# Reading an antibody interface on a LAMTOR5 homolog

A surface that mixes nonpolar strands, charged side chains and glycine-containing loops poses a chemical problem: a binder must cover the greasy parts while replacing the hydrogen bonds that polar groups lose with their water. Such a site lay on the ragulator complex protein LAMTOR5 homolog from Homosclerophorida, and the binder was an antibody Fv. All structures and binding outcomes described here came from computer prediction, not from measurement.

Target sequence: MEKELERQLDETMSQSGVVGLVCADSKGLCLGARGNGTAYAAAHITTLANKGRELAPYGSDPVIILESPGCNVLIKQQGGITLAVNKIP

Starting design: VH: QVQLLQSGAELVRPGASVTLSCKASGYTFTDYVIHWVKQTPVRGLDWIGAFSTGYGLPASNQKVKGRAILTADKSSSTAYMELRSLTSEDSAVYYCTRANRHNGFDVWGTGTTVTVSS VL: DVLMTQTPLSLPVSLGGQASISCRSSQSPDFFGGYVTLEWYLQKPGQSPKLLIYKVSNRFSGVPDRFSGSGSGTDFTLKISRVETEDLGVYYCFQDSVFSLTFGGGTKLEIK

This is the structural model for those sequences.
Amino acid sequence: MEKELERQLDETMSQSGVVGLVCADSKGLCLGARGNGTAYAAAHITTLANKGRELAPYGSDPVIILESPGCNVLIKQQGGITLAVNKIP
Amino acid sequence: QVQLLQSGAELVRPGASVTLSCKASGYTFTDYVIHWVKQTPVRGLDWIGAFSTGYGLPASNQKVKGRAILTADKSSSTAYMELRSLTSEDSAVYYCTRANRHNGFDVWGTGTTVTVSS
Amino acid sequence: DVLMTQTPLSLPVSLGGQASISCRSSQSPDFFGGYVTLEWYLQKPGQSPKLLIYKVSNRFSGVPDRFSGSGSGTDFTLKISRVETEDLGVYYCFQDSVFSLTFGGGTKLEIK
Repeated sequence: MEKELERQLDETMSQSGVVGLVCADSKGLCLGARGNGTAYAAAHITTLANKGRELAPYGSDPVIILESPGCNVLIKQQGGITLAVNKIP
Repeated sequence: QVQLLQSGAELVRPGASVTLSCKASGYTFTDYVIHWVKQTPVRGLDWIGAFSTGYGLPASNQKVKGRAILTADKSSSTAYMELRSLTSEDSAVYYCTRANRHNGFDVWGTGTTVTVSS
Repeated sequence: DVLMTQTPLSLPVSLGGQASISCRSSQSPDFFGGYVTLEWYLQKPGQSPKLLIYKVSNRFSGVPDRFSGSGSGTDFTLKISRVETEDLGVYYCFQDSVFSLTFGGGTKLEIK
């Protein structure tokens, strides 16, 4: 189980333009982190995704994008799992 | 005036390395990411990689991973791409370009021709 | 990787005519849903590429309104009304779907 998650995290990091990621469970506990992603962001990305869901009028799974000039953070929650990807724009 | 000035043509042997430069002027260097794009007549444009000049973070295409080393020098506003272990497949025109999160690649360099010949 | 297929490869057109170029991605870029950076570039002979359209349908500054982009999902189109000689060259689409950055193979716009 954990080996398949680790493989998927590594595969995601091999994609173009991805420089970091953090994956969290429904309780905000870190399931994995790579690159410039940090494990202690896991609770924060989960909180952001939960608040984003509360704001979406009819949506089930909003995407949160934090834009900055040199790196974007894309956050989505699906099936109780929250993923944040750090992406070069 | 915003410009990306690229280094001159390179003639190199197989197995060697080459370093291409891209000097930015007319804007704040750390506000934009520098991207590198390869062009051949057969394949057209291929994205090679990018360097976030503000964060110091490289990213590259899986096809060139380990052979392409992307860096920048903030003090000279210059981005660099080193390509190692060159083959004839690396013969191409290489462009640098900048990315703005509001626009795509809005400024391009004039390109550097790399010729790998035995 | 997301493959971008452009059609046609060569598009002969009469001056003043209309051109339509298609770009199709091999899969919808979509773990992150509505995050799509789909762009169109023109490379005139002997020149570097130039940005025409970003975010599917937004014209870059200085691009004439006879250029229009549209599309959604996996299918995207660049239309050029009233083609002029300055429009001739090779057109490329480009996508960034977060996990993949790829150009289409190009479409050469030329005089009939």

Numbering runs sequentially along each chain. Binder residues are marked VH or VL, and unmarked residues belong to the target. Each variant was built on, and compared with, the working design, the best one up to that point.

## The strand face and the S68 loop

The first variant combined VH V33->Y, VL F32->I and VL F99->T. In CDR-H1, VH V33 had rested against G70, I88 and P89. In CDR-L1, VL F32 had covered V63, L74, I75, K76, L83 and V85, while VL F99 in CDR-L3 had met T12, Q15 and V18 and shared a backbone hydrogen bond with S16. The result was a large predicted loss. No reliable pose emerged, and the blame could not be divided among the substitutions.

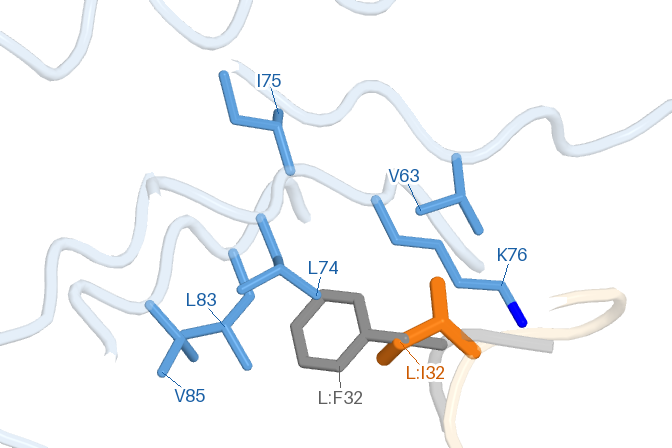
VL F32->I, overlaid on the earlier pose beside V63, L74, L83 and V85, with the old side chain gray, the new one orange and target residues blue. Dashes in these pictures mark polar contacts in a single prediction; the text counts only contacts that most of the models share.

VH Y55->G removed a CDR-H2 ring that had hydrogen-bonded to S68 and leaned on G70 and C71. This was predicted to be harmless, though no improvement. Glycine only grazed N36 and VL F31 lost its bond to K76, but VH A50 gained contact with I88, perhaps in compensation.

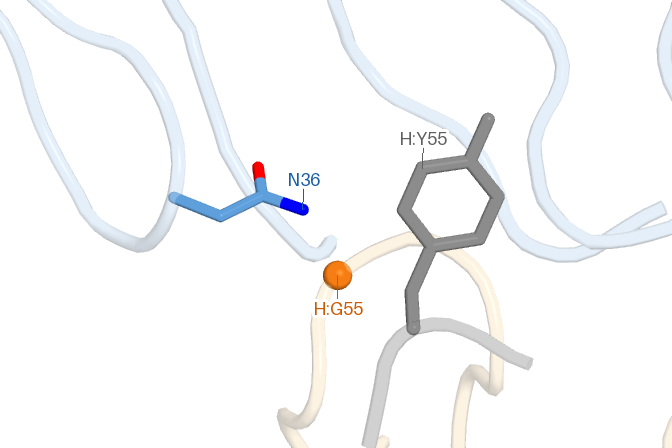
VH Y55->G, shown with target N36.

VL F32->N, made alone, put a small amide where the ring had covered the patch around L74 and V85. It was computed to be unfavorable. The complex could not be placed with confidence, probably because asparagine was too short and polar to cover that largely hydrophobic surface.

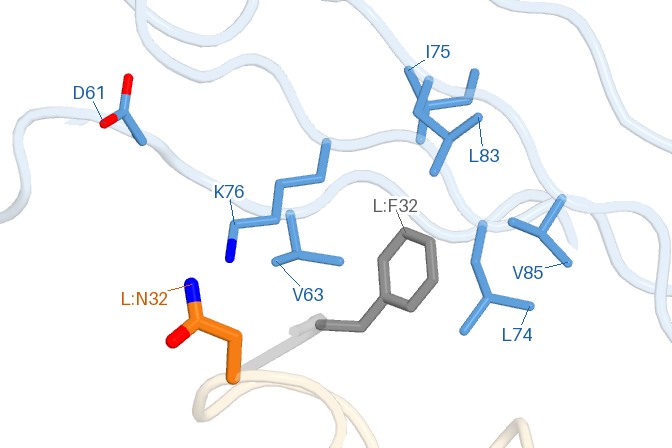
VL F32->N, shown with V63, L74, K76, L83 and V85.

In CDR-H3, VH R101->N replaced an arginine that had lain against E67 and S68. The variant was predicted to bind more tightly and became the working design. Asparagine packed against E67 and P89 and hydrogen-bonded to N72 and the S68 backbone. Its short amide apparently fitted these partners better than arginine, which had formed no salt bridge with E67.

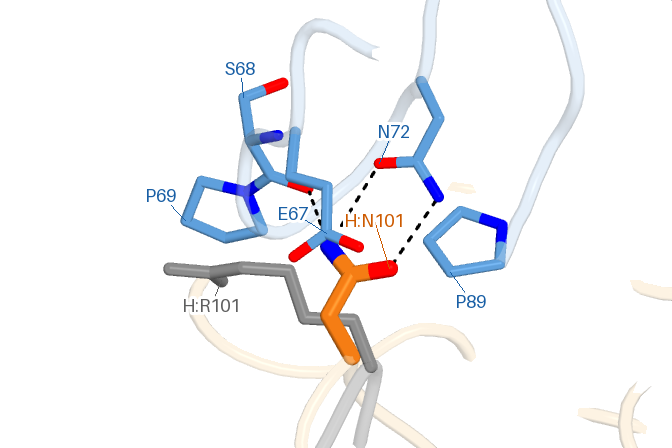
VH R101->N, shown with E67, S68, N72 and P89.

## The light-chain loops and CDR-H2

VL D96->W exchanged the CDR-L3 aspartate that had formed a salt bridge with K87 for a bulky aromatic. It was predicted to be very harmful. No dependable pose remained; the lost charge pair, crowding by the indole, or both could have been responsible.

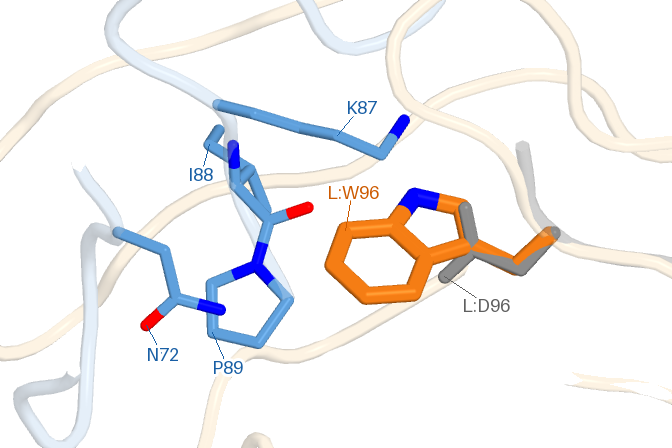
VL D96->W, overlaid on the earlier pose near N72, K87, I88 and P89.

VH Y55->F took only the hydroxyl from the tyrosine that had bonded to S68 and touched G70 and C71. Predicted binding stayed about level, so tyrosine was kept. The ring still packed along S68, G70 and C71. As with glycine, the hydrogen bond appeared dispensable.

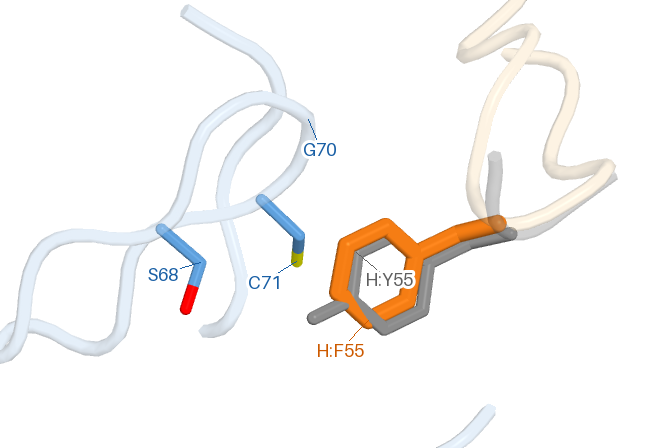
VH Y55->F, shown with S68, G70 and C71.

VL F31->I altered a residue that had packed against K76, Q78 and L83 and bonded to K76 through its backbone. The substitution was computed to be neutral and was not retained. Isoleucine made no lasting contact, VL F32 left L83, and VL S97 lost its bond to K87. However, the VL F32 backbone took over the bond to K76, which may have cushioned those losses.

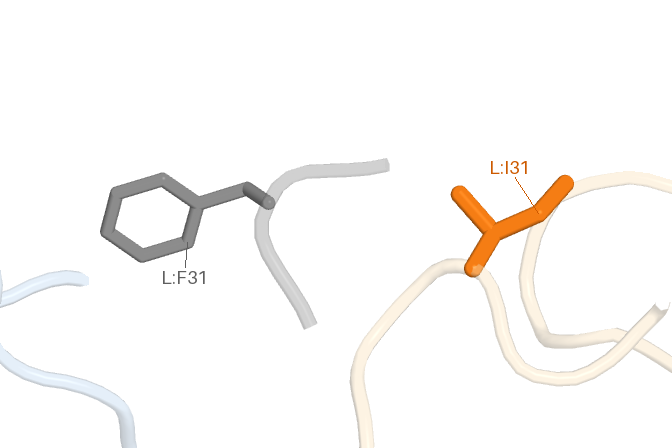
VL F31->I, with no target residue near enough to be drawn.

VL F31->R, VL G33->L and VL S97->Y were introduced together. VL F31 had held its contacts around K76, VL G33 had skimmed that lysine, and the VL S97 backbone had bonded to K87. This was a poorer predicted binder. Leucine reached V63, L74, K76 and V85, but VL F32 lost V63, L74 and I75, and the arginine and tyrosine only brushed K76 and K87, respectively. Leucine may have competed with the ring for the same patch, although its effect was not isolated.

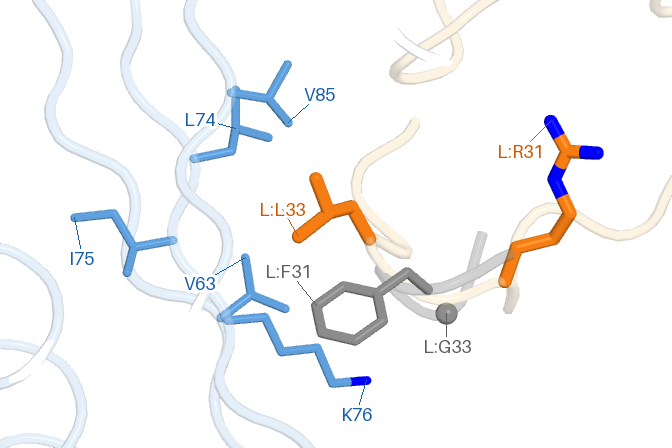
VL F31->R and VL G33->L, shown with V63, L74, K76 and V85.

Another variant joined VH L57->Q, VL F31->I and VL V98->I. VH L57 had lightly touched V19, N36 and I88, VL F31 had sat against K76, Q78 and L83, and VL V98 had made a backbone bond to K87. It was predicted to bind more weakly. Glutamine met V19 and VL I98 packed on L74 and K87, but the backbone bonds from VL positions 97 and 98 to K87 disappeared, and VL I31 had no stable contact. Since VL F31->I had been neutral alone, the other substitutions or their combination were likelier causes.

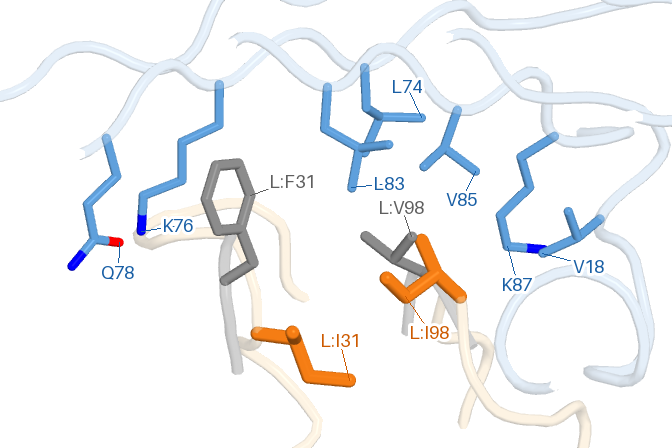
VL V98->I and VL F31->I, shown with L74, K76, L83 and K87.

## Around the target's C-terminal residues

VH V33->I, VH N101->R and VL V98->W changed the valine beside G70, I88 and P89, the asparagine bonded to S68 and N72, and the valine whose backbone held K87. Together they were computed to be strongly unfavorable. No trustworthy pose was found. Restoring arginine undid an earlier predicted gain and probably contributed, but the added bulk elsewhere could also have mattered.

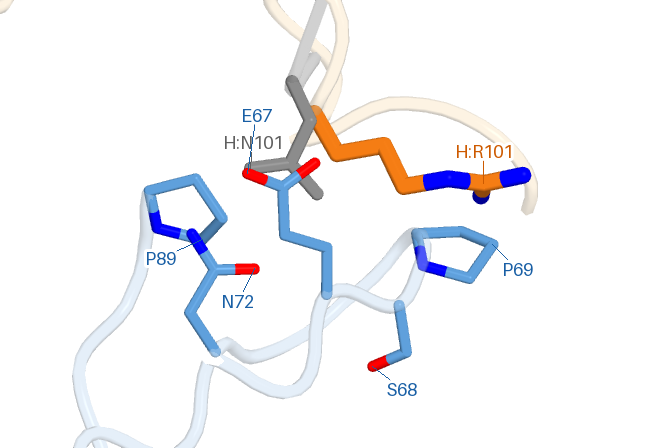
VH N101->R, shown with E67, S68, N72 and P89.

VH L57->I reshaped the side chain that had grazed V19, N36 and I88. The prediction showed no appreciable change, and leucine stayed. Isoleucine settled against V19, suggesting that either aliphatic shape suited this spot.

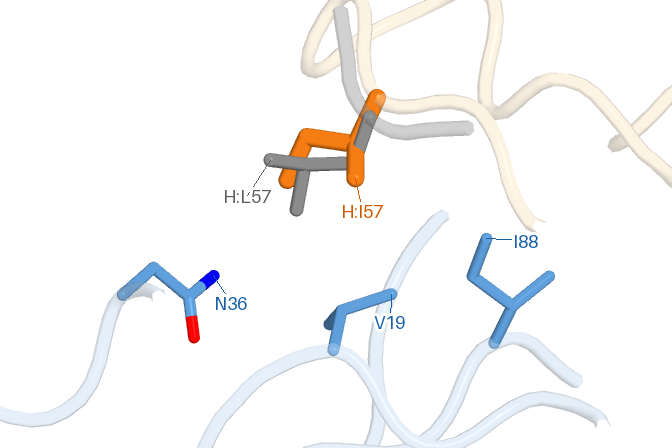
VH L57->I, shown with V19, N36 and I88.

VH H35->Y, VL F32->K and VL F99->I came as a set. The histidine had hydrogen-bonded to the P89 backbone, VL F32 had covered the strand patch, and VL F99 had contacted T12, Q15 and V18. The variant was a far poorer predicted binder, with no credible pose. Lysine on a hydrophobic patch beside K76 was a plausible culprit, consistent with the asparagine result there, but the other substitutions could not be cleared.

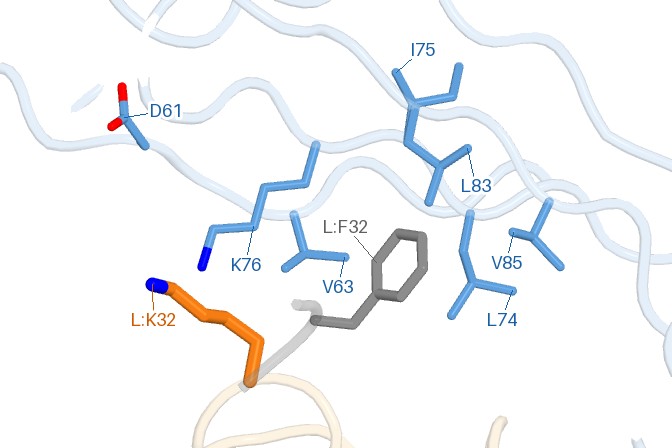
VL F32->K, overlaid on the earlier pose beside V63, L74, K76 and V85.

VH A99->H, VL F99->S and VL L101->R were also combined. VH A99 had just reached P89, VL F99 had lain on T12, Q15 and V18, and VL L101 had rested on S16. The set was predicted to be helpful and was carried forward. Histidine packed on P89, and serine kept contact with Q15. Arginine bonded through its backbone to S16 and also hydrogen-bonded to the I88 backbone. These bonds may have outweighed its closeness to the like-charged K87, though no substitution could be credited alone.

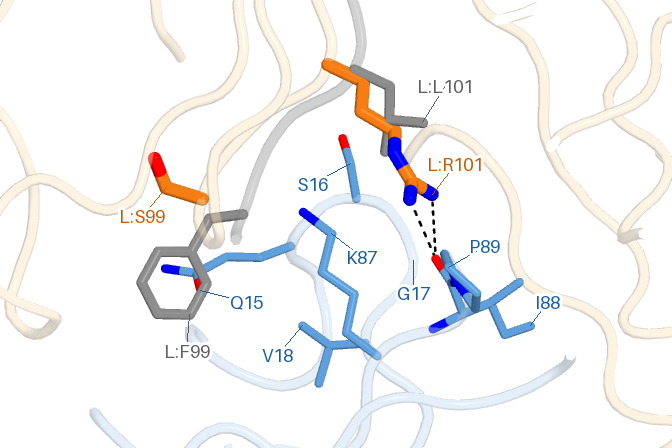
VL L101->R and VL F99->S, shown with Q15, S16, K87 and I88.

## The heavy chain near P69 and P89

VH N101->G removed the side chain that had touched E67 and P89 and bonded to S68 and N72. A predicted loss followed. Glycine retained a backbone bond to N72 and VH H102 picked up E67, but this apparently could not replace the amide's fit.

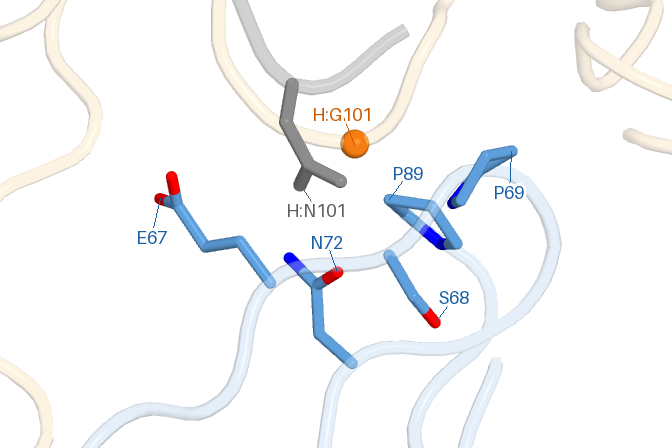
VH N101->G, shown with E67, S68, N72 and P89.

VH G54->L added a side chain at a CDR-H2 position that had made no consistent target contact. It was computed to be favorable and entered the working design. Leucine packed against P69, probably burying nonpolar proline surface that glycine had left uncovered.

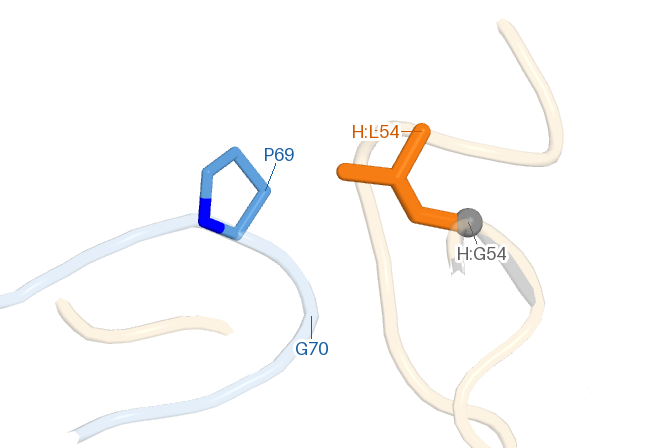
VH G54->L, shown with P69 and G70.

VH N101->K placed a long cation where asparagine had bonded to S68 and N72, next to E67. The variant was predicted to bind more weakly. Lysine scarcely reached E67 and made neither hydrogen bond. As with arginine, opposite charge seemed a poor substitute for a well-placed amide.

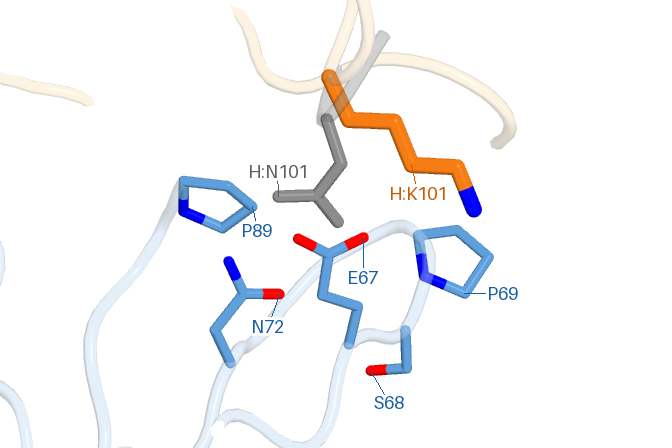
VH N101->K, shown with E67, S68, N72 and P89.

VH H99->V replaced the ring that had packed against P89. It was predicted to be harmless but offered no gain, so histidine remained. Valine made only glancing contact with P89, and VH Q62 lost S14. The histidine therefore seemed not to be essential to the earlier combined gain.

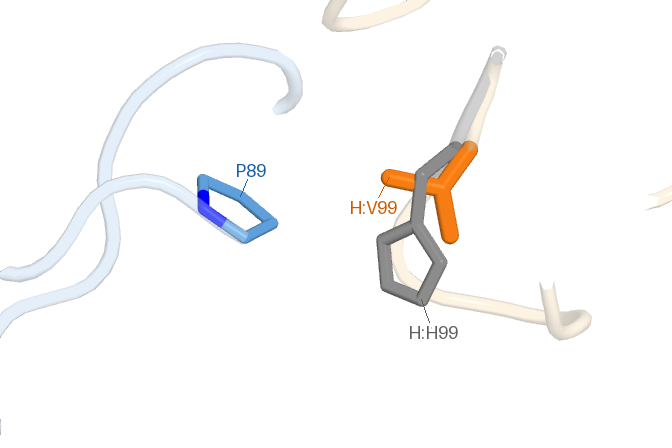
VH H99->V, shown with P89.

## What the site asked of a binder

The best design carried VH G54->L, VH A99->H, VH R101->N, VL F99->S and VL L101->R. It was a far better predicted binder than the starting design, although its interface was modelled with only moderate confidence.

Final design: VH: QVQLLQSGAELVRPGASVTLSCKASGYTFTDYVIHWVKQTPVRGLDWIGAFSTLYGLPASNQKVKGRAILTADKSSSTAYMELRSLTSEDSAVYYCTRHNNHNGFDVWGTGTTVTVSS VL: DVLMTQTPLSLPVSLGGQASISCRSSQSPDFFGGYVTLEWYLQKPGQSPKLLIYKVSNRFSGVPDRFSGSGSGTDFTLKISRVETEDLGVYYCFQDSVSSRTFGGGTKLEIK

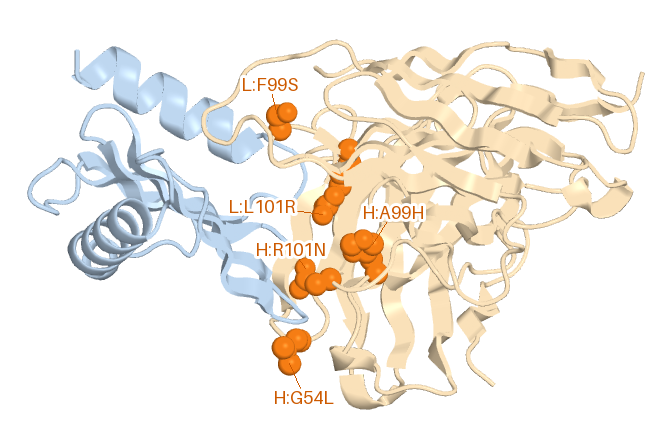
The whole final complex, with the target pale blue, the binder pale orange and side chains changed from the start as orange spheres.

The predictions favored phenylalanine at VL 32 over the hydrophobic strands, aspartate at VL 96 opposite K87, asparagine at VH 101 between S68 and N72, and leucine at VH 54 against P69. Arginine at VL 101, reaching the I88 backbone, was favored as part of a combination that included serine at VL 99. VH 55, 57 and 99 and VL 31 tolerated the single substitutions tried.

The predictions argued against a polar residue at VL 32, tryptophan at VL 96, and glycine or a long cation at VH 101. Less certainly, they discouraged extra bulk beside VL F32, at VH 33 and 35, and at VL 97 and 98, whose enlargement was tested only in combinations.